# A nanobody against a gamma-butyrobetaine hydroxylase-like domain

The surface covered by this nanobody consisted mainly of two β-strands, with neighbouring loops and part of a helix, on a gamma-butyrobetaine hydroxylase-like N-terminal domain-containing protein from Hyphomicrobiales. All structures and binding effects here were computed, not measured.

Target sequence: MGLQPQSTVDGPLFDANDAPEEIVVARGGRDFRMSWTDGSKAETGAEQLRLRCRCAWCTRARADGEFPNAFEDVAIVAIEPFGAHAAHIRFSDGHDRGIFPWTYLRGIATGAAEAAVRPRG

Starting nanobody: QVQLVESGGGLVQAGGSLRLSCAASGRIPSNGWIGWFRQAPGKERDIVAAILWLTGMKYYADSVKGRFTISRDNAKNTVYLQMNSLKPEDTAVYYCNANKVLFFGEGGGDSWGQGTQVTVSS

Here is the predicted structure of the unmutated complex.
Amino acid sequence: MGLQPQSTVDGPLFDANDAPEEIVVARGGRDFRMSWTDGSKAETGAEQLRLRCRCAWCTRARADGEFPNAFEDVAIVAIEPFGAHAAHIRFSDGHDRGIFPWTYLRGIATGAAEAAVRPRG
Amino acid sequence: QVQLVESGGGLVQAGGSLRLSCAASGRIPSNGWIGWFRQAPGKERDIVAAILWLTGMKYYADSVKGRFTISRDNAKNTVYLQMNSLKPEDTAVYYCNANKVLFFGEGGGDSWGQGTQVTVSS
């Protein structure tokens, strides 16, 4: 018998490449900054995240034409991991239904994910 | 259940450095944040830095970004806070705490240990 252990490649057991390596929340929760292992950085505001929440309630409000154009002084008050690929973000206006994939957060912060404002006539 | 003990505080001159340790006994939840918090006299407790145990994702308060570094040593079950370029406004009792949710204000936990005092003299 000649069992030899295989050389293991060090690395995470799950893919965290879409999540930032570092986050900063600034100005009382109104600013949100992210940095990734490739050296890229992105920044956005709590209001921009709140405006782009895609939860069922926000989606319904947009479809009904009742979604606000602004969220004055809204701030991020808490962040929790939601699975491997998203964050649950809670806002100072009491909105706690926001699940944001990290790729979506990056898209919002870089301008690649525009606001979900429905077209009007 | 995890028990966390802070150490490494002390008196240091402005511009100096200190390294705080947060030693865990017991299992740290893989999806949990271990965070450093501080409270100066007459002020509310503020988050300083945190690390997500499983992935190593880091959070820094804006006031310490670039000066403080959080890290972990899995073999020693310990989280470190390296504090460089210390300023008098960094003077506080520093606490280590674990939570699944990273709160940035009054939503933080209720149960805190004794902490470790950091005093930065001008």

Numbering is sequential along each chain, not an antibody scheme. Initially, binder Lys58 and Tyr60, in and just after CDR2, formed backbone hydrogen bonds with the target strand around Ile23. In CDR3, Leu102 and Phe104 bonded likewise to target Ile79 and Val77.

## CDR3 along the Val77 strand

With F104P+G107P, the binder's predicted hold on the target was about unchanged, and the starting design remained the running best. Binder Phe104 had rested against target Val25 and Ile76 through Ile79. Proline, which has no backbone NH, lost that packing and the Val77 bond, while position 107 had no lasting contact before or after. New contacts from binder Val101 to target Ala78 and binder Leu102 to target Ile79 may have compensated.

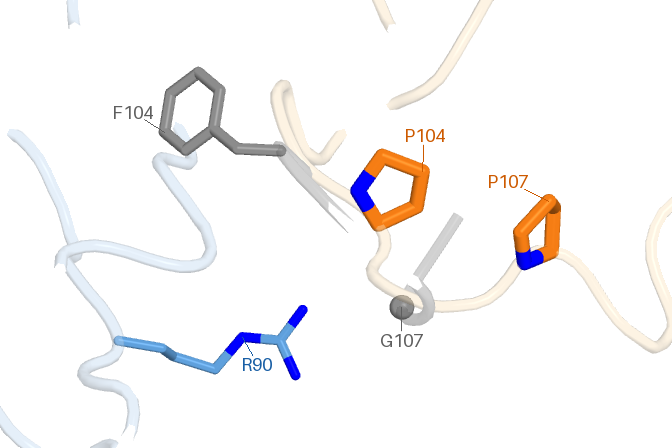
F104P+G107P near target Arg90, with the old binder overlaid on the new pose, old side chains in gray, new ones in orange and the target in blue. Throughout, dashed lines are the polar contacts of just the one model drawn; the discussion ignores those that don't recur across predictions.

Under L102V+F103Y, the modelled affinity moved downward. Binder Val102 kept the backbone bond to target Ile79. Tyr103 still lay on target Ala78 and added a hydrogen bond to Arg90, and binder Trp33 gained contact with target Pro81. These contacts did not explain the decline.

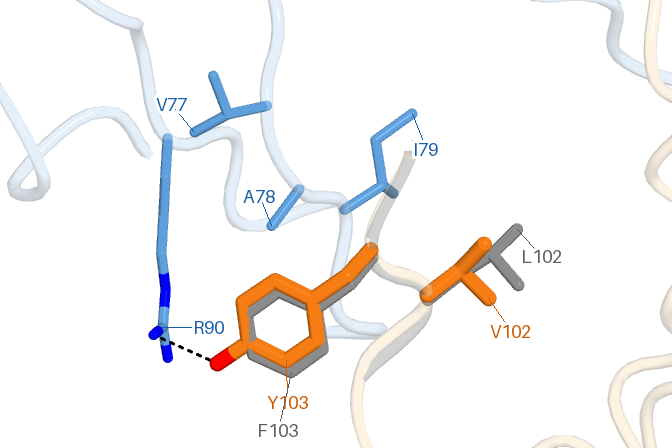
L102V+F103Y beside target Val77, Ala78, Ile79 and Arg90.

The computed binding outlook for L54Y+F104D was likely negative. In CDR2, Leu54 had only grazed target Phe14, whereas Tyr54 lay against Pro12. Binder Asp104 gave up the hydrophobic patch and the Val77 bond for a salt bridge with target Arg90, and binder Phe103 moved onto Val25 and Val77. The salt bridge may have been a poor exchange, though the effect of Tyr54 could not be separated.

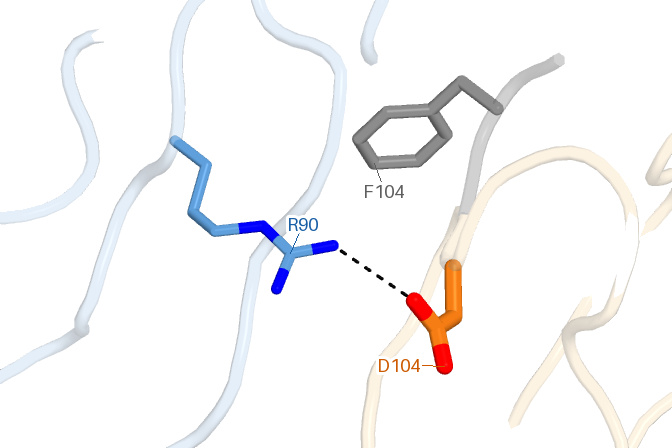
F104D with target Arg90, the old binder overlaid on the new pose.

With L54V+F104G, the predicted hold loosened. Neither new residue kept a stable target contact, although binder Phe103 again reached target Val25 and Val77, and Leu102 met target Ile79. Proline had shed the same contacts at 104 without a net penalty, so glycine's flexibility or the accompanying changes may have made the difference.

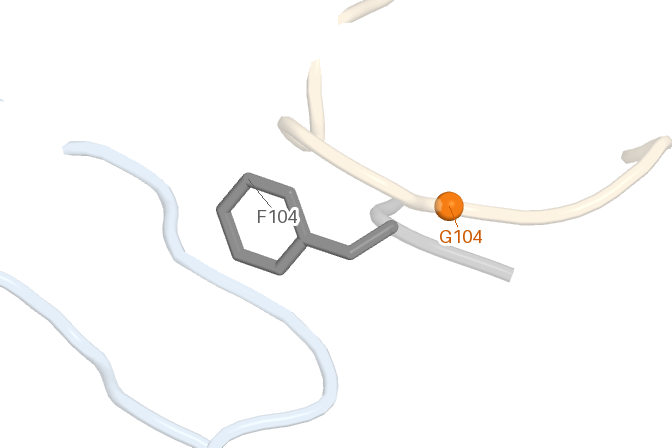
F104G, with the old binder overlaid on the new pose and no target residue near enough to draw.

Under F103Y+F104L+G105T, the computed affinity moved upward, and this variant became the running best. Binder Tyr103 lay on target Ala78 and hydrogen-bonded to Arg90. The smaller Leu104 released target Ala78 and Ile79 but kept Val25, Ile76 and Val77, including the backbone bond. Thr105 lost glycine's faint touch on Val77. Tyr103 had also appeared in a poorer variant, and no single change could be credited.

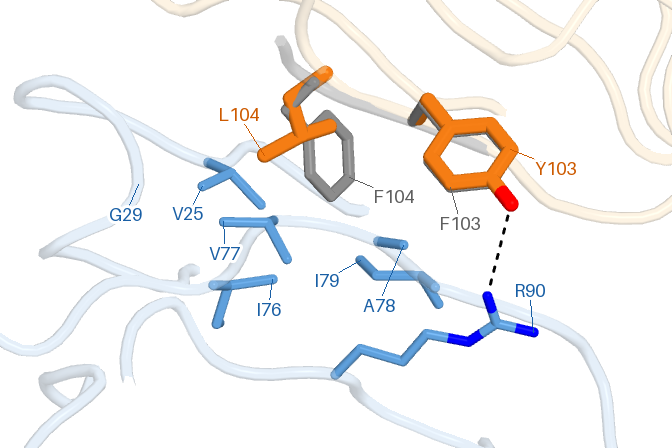
F103Y+F104L among target Val25, Ile76, Val77, Ala78 and Arg90.

For G56D+Y103E, the predicted effect on binding was likely negative. Position 56 in CDR2 only brushed target Glu21 either way, though aspartate brought a like charge near it. Binder Glu103 formed a salt bridge with target Arg90 but left Ala78, and binder Val101 lost its packing on Arg90. Charge pairing may not have replaced what the aromatic ring supplied.

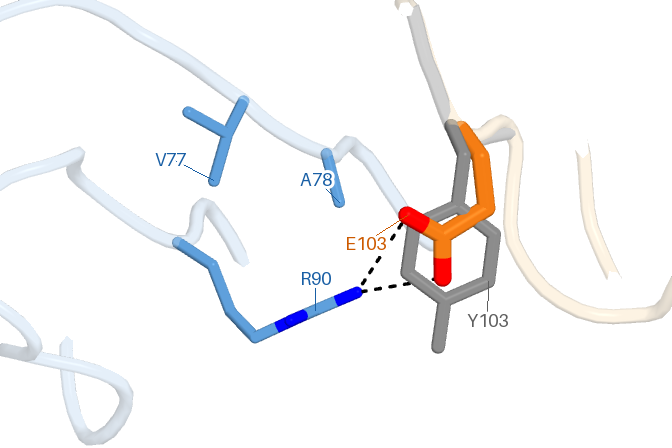
Y103E beside target Val77, Ala78 and Arg90.

With V101G+L102I, the modelled grip weakened. Binder Val101 had leaned on target Glu80 and Arg90, whereas glycine hardly reached the surface. Ile102 kept its backbone bond and added contact with target Ile23, while Tyr103 switched its hydrogen bond from target Arg90 to Glu80. Binder Leu52 and Leu104 also came off target Pro81 and Ile76, respectively, suggesting a disturbance beyond the changed sites.

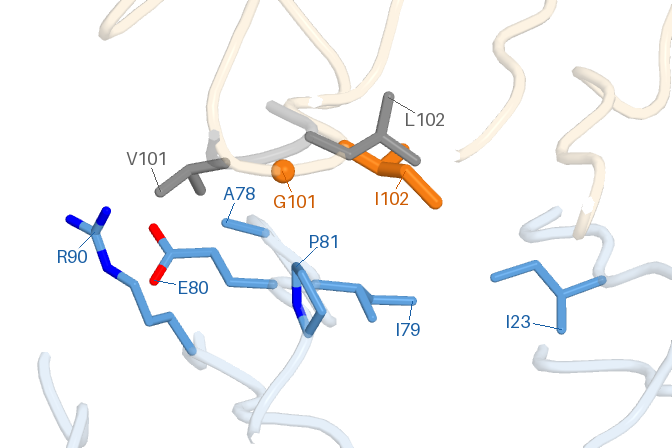
V101G+L102I with target Ile23, Ile79, Glu80, Pro81 and Arg90.

## CDR1 and CDR2 alongside CDR3

Under M57K+V101I, the expected affinity fell sharply. The complex could not be modelled with confidence, so the new contacts were unknown. Binder Met57 had nestled against target Pro20 and Trp102, and Val101 against Glu80 and Arg90. Placing a charge in methionine's nonpolar site was a plausible cause, but Ile101 could not be excluded.

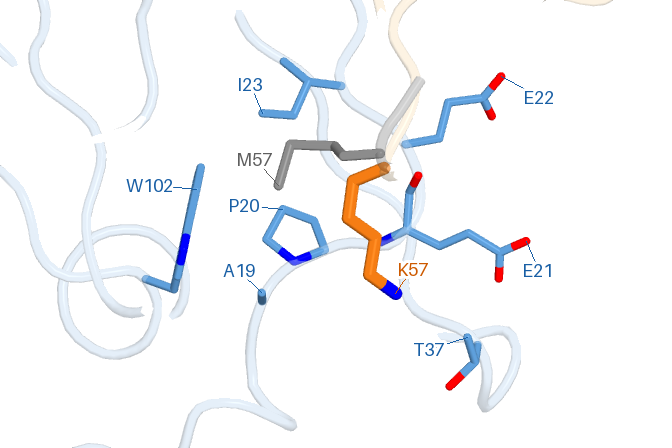
M57K with target Pro20, Glu21, Ile23 and Trp102.

The predicted binding outlook for G32Y+L54G was likely positive, and both changes joined the running best. Neither position 32 in CDR1 nor 54 in CDR2 held a lasting target contact, before or after. The contacts offered no explanation, although an effect on loop shape was possible.

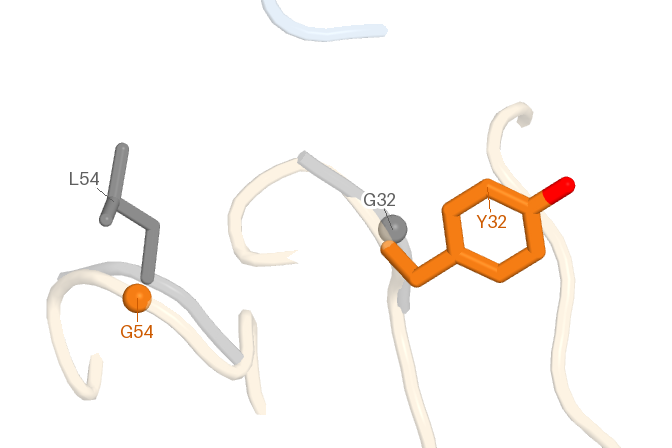
G32Y+L54G, with no target residue near enough to draw.

With L52N+L104N, the computed hold loosened greatly. Binder Leu52 had sat on target Pro81, which Asn52 only skimmed. Asn104 lost the packing on target Val25, Ile76 and Val77 along with the backbone bond. Binder Tyr103 moved onto Val25 and Ile76, but Lys65, Lys100 and Val101 lost packing on target Glu22, Glu80 and Arg90, respectively. Polar amides probably suited the two nonpolar sites poorly.

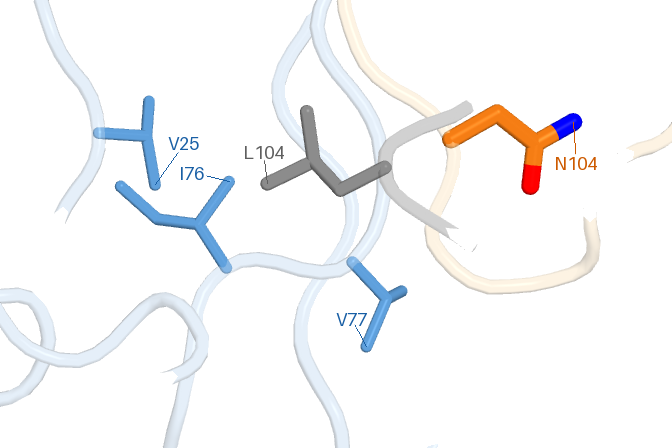
L104N beside target Val25, Ile76 and Val77.

Under W33V+Y59W+L102Y, the predicted affinity dropped steeply, and the binder shifted on the target. In CDR1, Val33 still met target Pro81. In CDR2, Trp59 kept tyrosine's contacts with target Ile23 and Val25 but lost Val24. Binder Tyr102 retained its backbone bond and added packing on target Glu80, while Lys65, Lys100 and Val101 lost the same contacts as in the previous variant. The bulkier rings, or the loss of bulk at 33, may have upset the fit.

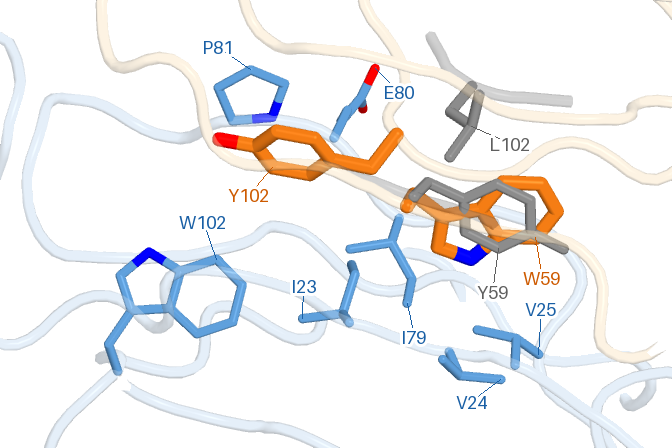
Y59W+L102Y with target Ile23, Val24, Val25, Ile79 and Glu80, the old binder overlaid on the new pose.

For Y59V+V101Y, the modelled effect on binding was likely positive, and the variant became the running best. Binder Val59 gave up most of tyrosine's packing on target Ile23 through Val25. However, framework residues Tyr60 and Asp62 gained backbone bonds to target Val25, and Asp62 settled against Val24. Binder Tyr101 kept the packing on target Glu80 and Arg90 and added a hydrogen bond to Arg90, while Lys100 left Glu80. The small, strand-favoring valine may have let the backbones pair further, though neither change was tested alone.

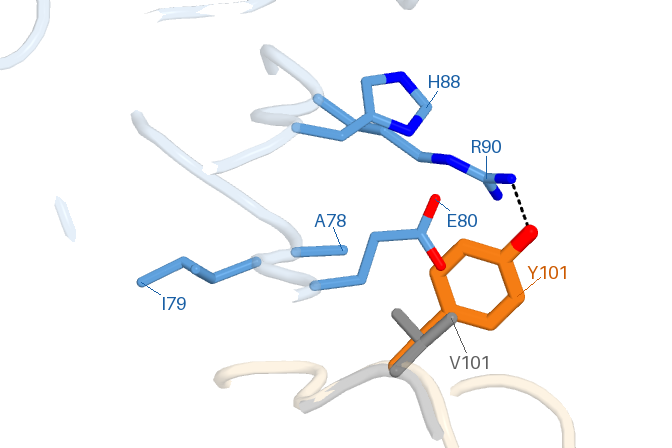
V101Y among target Ala78, Ile79, Glu80, His88 and Arg90.

## The hydrophobic patch at Val25 and Ile76

With Y103W+L104F, the expected hold stayed about the same, and the changes were not kept. Binder Trp103 replaced the hydrogen bond to target Arg90 with broader packing over Val77, Ala78 and Arg90. Phe104 kept leucine's contacts and added target Phe32 and Ile79. The larger rings fitted without a clear benefit.

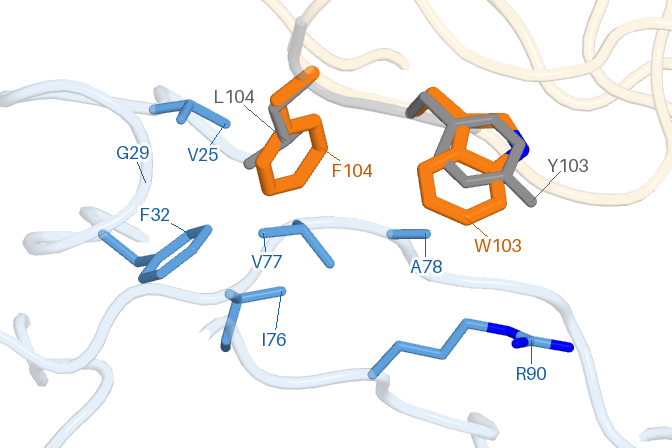
Y103W+L104F with target Val25, Phe32, Ile76, Val77, Ala78 and Arg90.

Under M57L+L104P, the computed affinity moved downward. Binder Leu57 kept target Pro20 and Trp102 and added Glu21 through Ile23. Pro104 lost the hydrophobic patch and the Val77 bond, and Tyr103 lost its bond to target Arg90. Binder positions 101 and 102 gained packing on target Ala78 and Ile79, as in the first variant. Since Pro104 had been tolerated there, the decline may have reflected Leu57 or the altered loop around the proline.

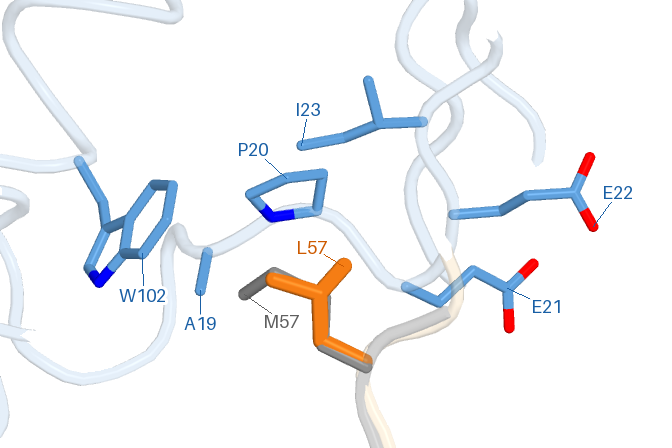
M57L among target Pro20, Glu21, Glu22, Ile23 and Trp102.

The predicted binding outlook for G56T+L104Y was likely negative. Binder Thr56, like glycine, scarcely reached target Glu21. Tyr104 kept target Val25, Ile76 and the Val77 bond and added Phe32, so the contacts did not explain the result. A hydroxyl in a nonpolar site, or the loss of glycine's backbone freedom, may have been costly.

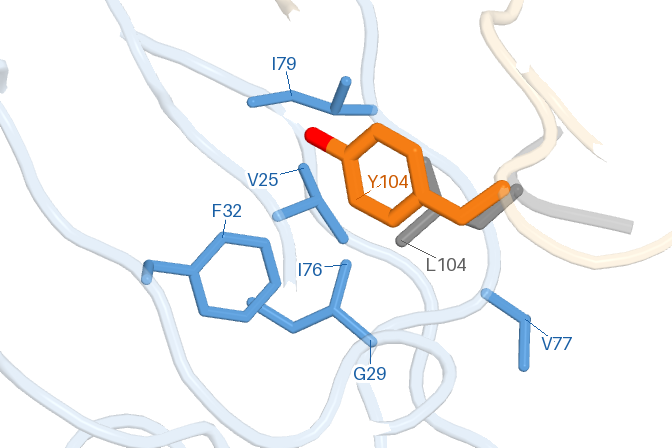
L104Y beside target Val25, Phe32, Ile76, Val77 and Ile79.

## The whole interface

The best design overall carried G32Y+L54G+Y59V+V101Y+F103Y+F104L+G105T and was predicted, with a confidently modelled interface, to bind far better than the start.

Final nanobody: QVQLVESGGGLVQAGGSLRLSCAASGRIPSNYWIGWFRQAPGKERDIVAAILWGTGMKVYADSVKGRFTISRDNAKNTVYLQMNSLKPEDTAVYYCNANKYLYLTEGGGDSWGQGTQVTVSS

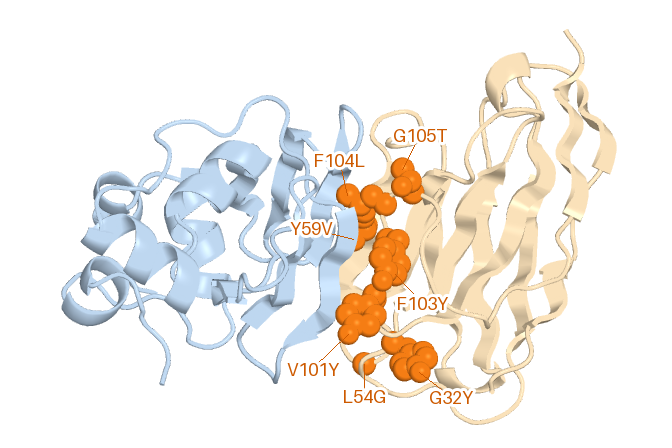
The final complex, with the target in pale blue, the binder in pale orange and side chains that differ from the start as orange spheres.

The predictions favored backbone pairing with both target strands: binder Lys58, Tyr60 and Asp62 with target Glu21, Ile23 and Val25, and binder Leu102 and Leu104 with target Ile79 and Val77. Binder Asp62 and Lys65 added salt bridges to target Arg33 and Glu22, and binder Trp33 bonded to the Ile79 backbone.

They also favored nonpolar binder side chains at 52 (on Pro81), 57 (on Pro20 and Trp102) and 104 (on Val25 and Ile76), tyrosines at 101 and 103 around target Arg90, and a small residue at 59. Tyr32 and Gly54 helped as a pair without steady contact. Variants fared worse when they put charge at 57, 103 or 104, placed asparagines at 52 and 104, or replaced Gly56 or Leu102, although each of these came with other changes.